Student: A phenylalanine sits on a strand amid the binding site of this target, the inhibitor of lysozyme (Ivy) from an unclassified Novosphingobium.

The target's sequence is: MIATRIAVTALTFLASAAALAAPPAKAPPVEAYVGKYPFDKVDGVSFLDHPAVRAAVTRAVSDPKARAWLLDAKGSPFPQVKRENAELVVIGCQQHACDRRNWAIYFNPASNRTRVCYSATGAQSRWYNGRGGSRVLAGSCPS

The starting 64-residue minibinder is: MSLFRRFLEELERAESEREMLRIYERYLREVRASRGGDGFSEADLAWVFLYFLRALRRRLRAAA

How do they meet?

Tutor: That residue is the target's Phe78, and the binder's first and third helices both rest against it. All structures and binding effects here are computed predictions, not measurements. Each candidate is built on, and compared with, the best design so far, called the template.

Student: Is the W47F candidate worse at binding than the starting design?

Tutor: No, it is predicted to be better, and becomes the template. On helix 3, Phe47 keeps tryptophan's contacts with the target's Phe78, Cys93, Cys98, Asp99 and Asn102, while binder Arg5 gains contact with target Tyr37. The smaller ring may fit more comfortably.

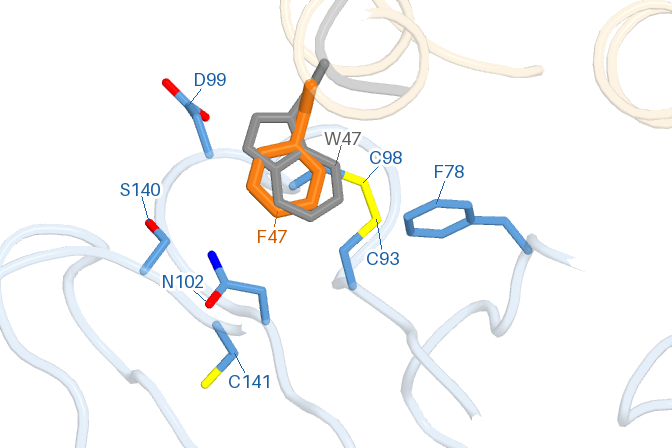
W47F, with the old side chain gray, the new one orange and target residues blue, including Phe78, Cys93 and Cys98. The close-ups each come from a single predicted structure, whose polar contacts are dashed; the text counts only contacts that most of the models share.

Student: How does Y51H compare with the template in affinity?

Tutor: It is predicted to fall far short. Tyr51, on helix 3, lies against the target's Phe78, Pro79, Ile91 and Pro142; with histidine, no reliable binding arrangement emerges. A smaller, more polar ring probably covers this hydrophobic patch poorly.

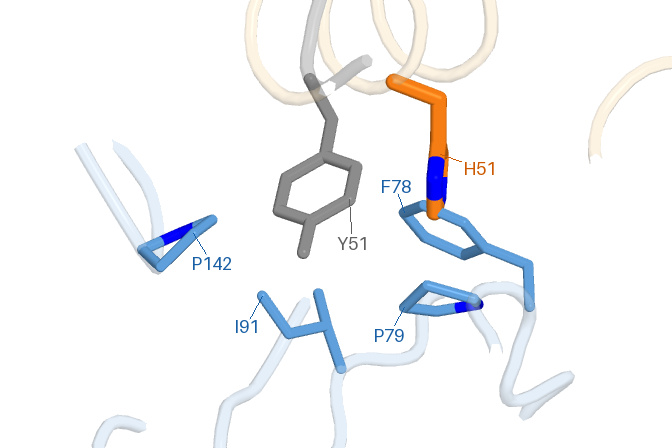
Y51H laid onto the template's pose, beside target Phe78, Pro79, Ile91 and Pro142.

Student: What is the expected effect of E12L?

Tutor: It is expected to diminish binding greatly. Glu12, on helix 1, forms a salt bridge with target Lys82 and a hydrogen bond to the backbone of target Gln80. Leucine still touches Gln80 but can form neither polar link.

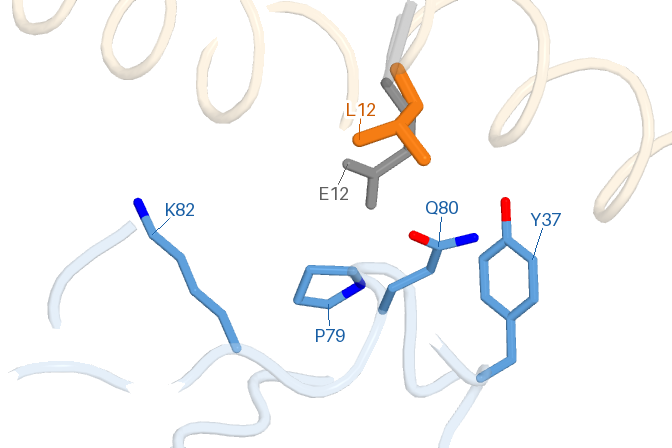
E12L near target Gln80 and Lys82.

Student: Is Y51N worse than the template?

Tutor: Yes, far worse in the prediction. The binder has no dependable placement, perhaps because asparagine is too short and polar to replace tyrosine against the target's Phe78, Pro79 and Ile91.

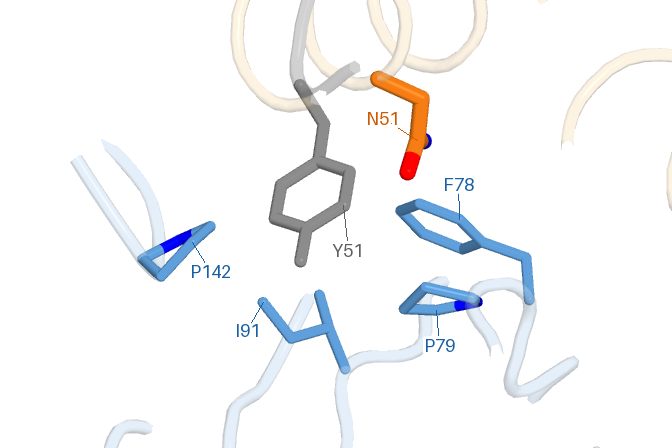
Y51N overlaid on the template's pose, with target Phe78, Pro79 and Ile91.

Student: How does Y51M compare?

Tutor: Its predicted affinity is far lower, and how it would dock is uncertain. Methionine is hydrophobic but flexible, so greasiness alone seems insufficient. Together with histidine and asparagine, it suggests that this patch prefers tyrosine's broad ring.

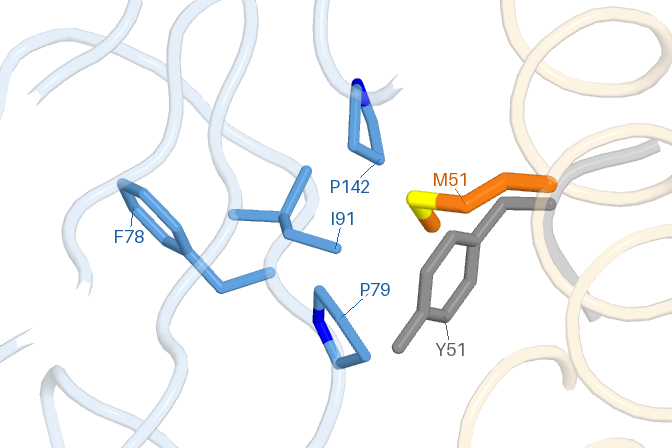
Y51M beside target Phe78, Pro79, Ile91 and Pro142.

Student: What should D44L do to binding?

Tutor: It is expected to weaken it sharply. Asp44, on helix 3, hydrogen-bonds to the backbone of the target's His96, Ala97 and Cys98 loop. A carboxylate suits backbone NH groups, whereas leucine cannot accept their hydrogen bonds, which may explain why no convincing complex appears.

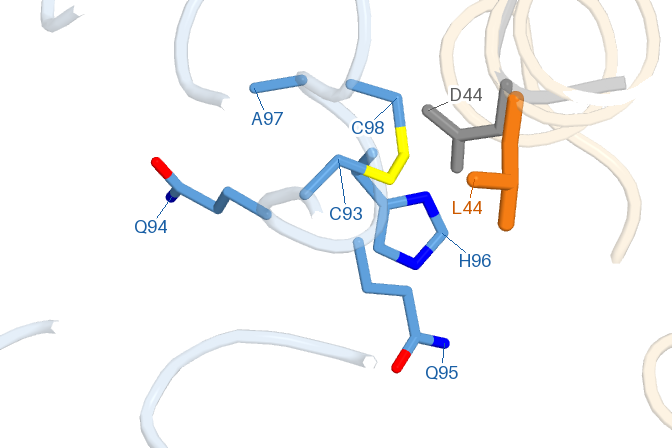
D44L placed on the template's pose, by target His96, Ala97 and Cys98.

Student: Does E12Q bind less well than the template?

Tutor: Yes, it is predicted to be worse. Gln12 touches target Gln80 but loses the backbone hydrogen bond and the salt bridge to target Lys82. Since glutamine is about glutamate's size, the charge probably matters. The contacts don't explain why leucine suffers more.

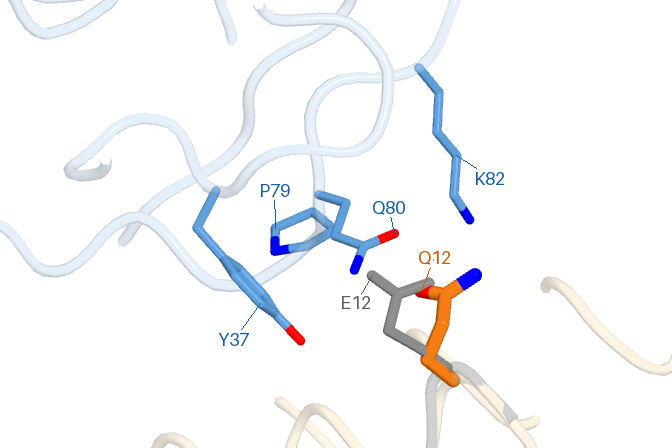
E12Q next to target Gln80 and Lys82.

Student: How does E9D+G39P measure up?

Tutor: It outperforms the template in predicted affinity, and both mutations carry forward. On helix 1, Glu9 only grazes target Tyr37, whereas Asp9 hydrogen-bonds to it, including through the backbone. In the binder's loop, Pro39 shifts a backbone hydrogen bond from target Gln95 to His96 and may add stiffness. Neither mutation can take the credit alone.

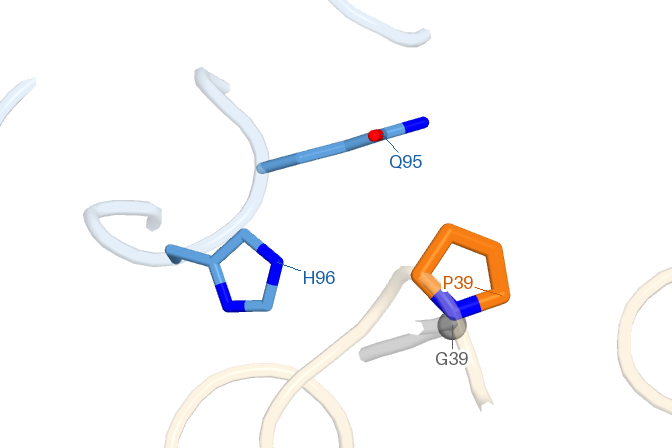
G39P beside target Gln95 and His96.

Student: What is expected from E12R+D44Y?

Tutor: Much weaker predicted binding, with no trustworthy pose. Arginine puts a positive charge where Glu12 pairs with target Lys82, and tyrosine puts bulk where Asp44 holds the target's loop backbone. Either or both could be responsible.

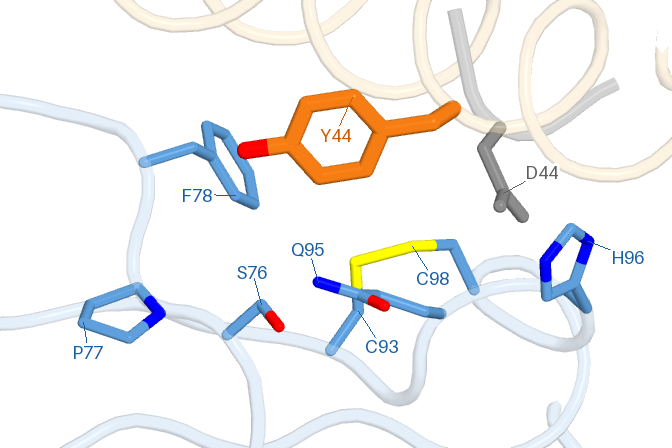
D44Y superimposed on the template's pose, near target Gln95, His96 and Cys98.

Student: Is I23V worse at binding?

Tutor: No, it is predicted to be about equivalent, so the template stays. Neither isoleucine nor valine at this helix 2 position makes lasting contact with the target.

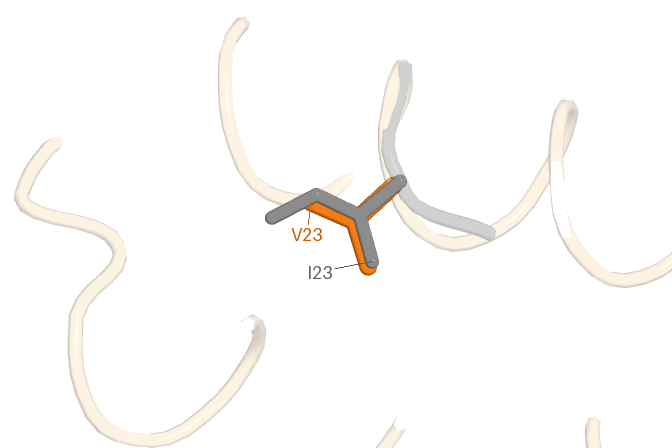
I23V, with no target residue close enough to draw.

Student: How does P39R+F47I compare with the template?

Tutor: It falls far short in the prediction, and its position on the target is unresolved. Arginine may loosen the loop that meets target His96, while isoleucine removes the ring lying against target Phe78, Cys93 and Cys98. Their effects cannot be separated here.

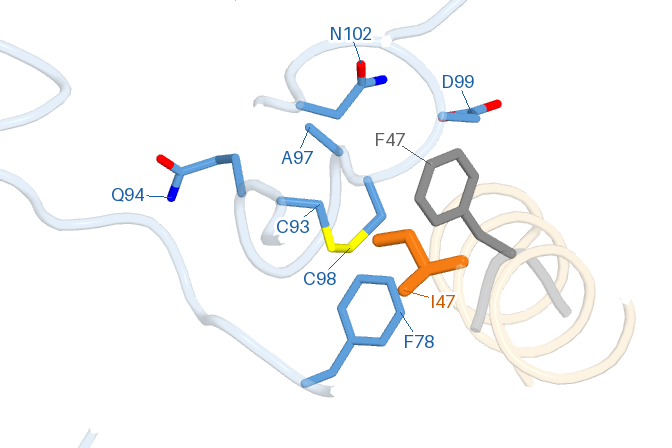
F47I laid onto the template's pose, among target Phe78, Cys93 and Cys98.

Student: What effect should E15R have?

Tutor: Essentially none is expected, and the mutation is not kept. This binder loop position has no stable target contact with either residue, which probably explains why it tolerates a reversed charge.

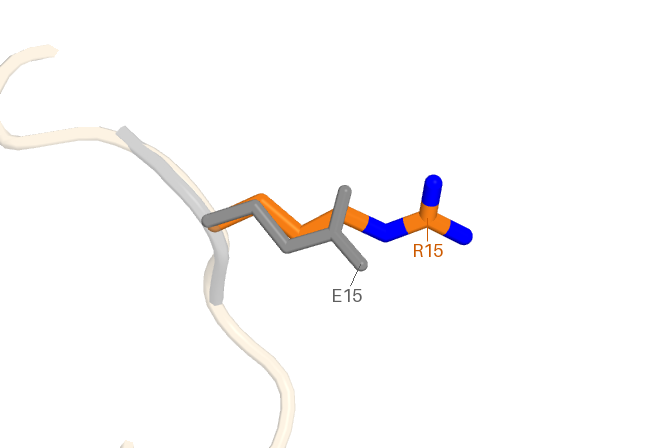
E15R, with no target residue near enough to show.

Student: Is E12D worse than the template?

Tutor: Yes, it is predicted to be far worse, with no clear docking arrangement. Aspartate keeps the charge but is one carbon shorter, so the links to target Gln80 and Lys82 seem to require glutamate's reach as well.

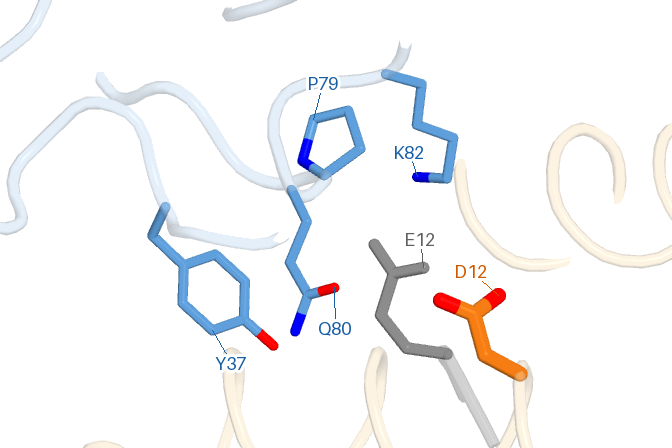
E12D overlaid on the template's pose, near target Gln80 and Lys82.

Student: Where does P39E stand in affinity?

Tutor: Far below the template, as modelled. Pro39 makes a backbone hydrogen bond to target His96; with glutamate, the binder cannot be placed reliably. Lost rigidity or the added charge might disturb the loop.

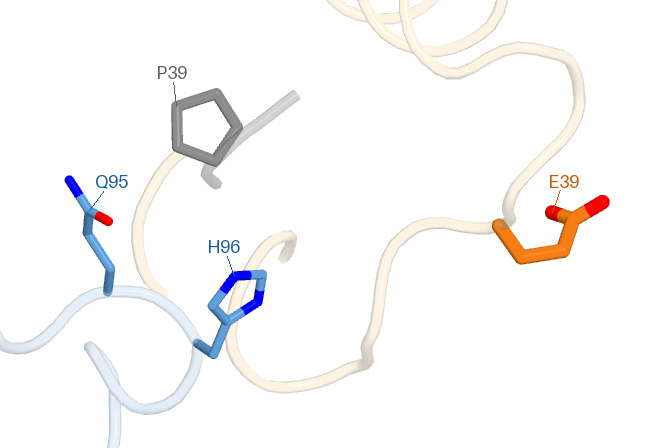
P39E set on the template's pose, beside target Gln95 and His96.

Student: What is the expected effect of D9V?

Tutor: It is expected to diminish binding. Valine rests against target Tyr37 without aspartate's hydrogen bonds. Binder Arg5 also loses contact with Tyr37, and binder Glu12 loses its bond to the target's Gln80 backbone, so Asp9 may help seat helix 1.

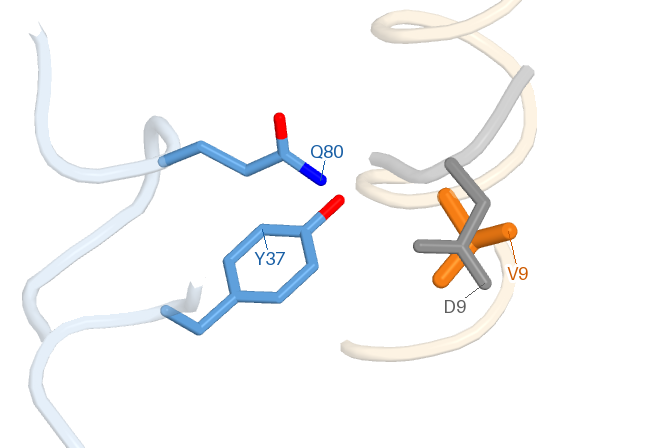
D9V near target Tyr37 and Gln80.

Student: Is V48I worse at binding than the template?

Tutor: No, it is predicted to be better, and is kept. On helix 3, both residues press against target Phe78, though binder Phe4 now loses contact with that ring. Isoleucine's extra carbon may fill the space more snugly, but the contacts alone don't establish why.

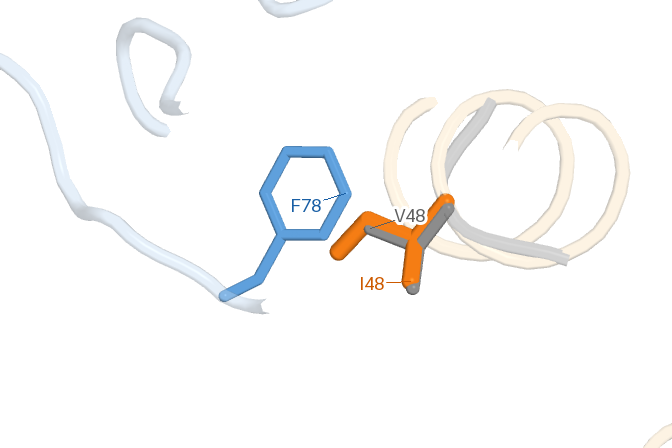
V48I against target Phe78.

Student: Which design comes out best overall?

Tutor: The one carrying E9D+G39P+W47F+V48I. It is predicted to bind far better than the start, with a confidently modelled interface.

Its sequence is: MSLFRRFLDELERAESEREMLRIYERYLREVRASRGGDPFSEADLAFIFLYFLRALRRRLRAAA

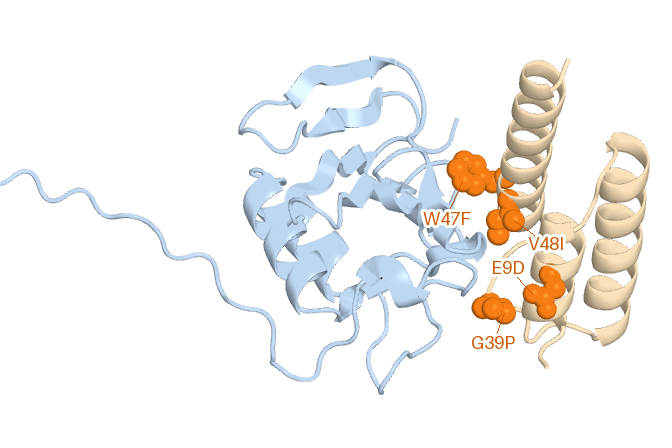
The final complex, with the target pale blue, the binder pale orange and side chains changed from the start as orange spheres.

Student: What does this target want from a binder?

Tutor: The predictions favor hydrophobic cover around target Phe78: phenylalanine at binder position 47, isoleucine at 48 and tyrosine at 51. The binder's Leu8, Phe40 and Phe52 add packing across the site, though no candidate tests them.

They also favor precisely sized acidic anchors on the binder: Glu12 for target Gln80 and Lys82, and Asp44 for the target's backbone from His96 to Cys98. Binder Asp9 suits target Tyr37, and Pro39 suits the turn beside target His96, while positions 15 and 23 tolerate the mutations tried.

They argue against replacing Tyr51 with a smaller or nonaromatic residue, shortening or neutralizing Glu12, making positions 9 or 44 hydrophobic, and trading Pro39 for glutamate.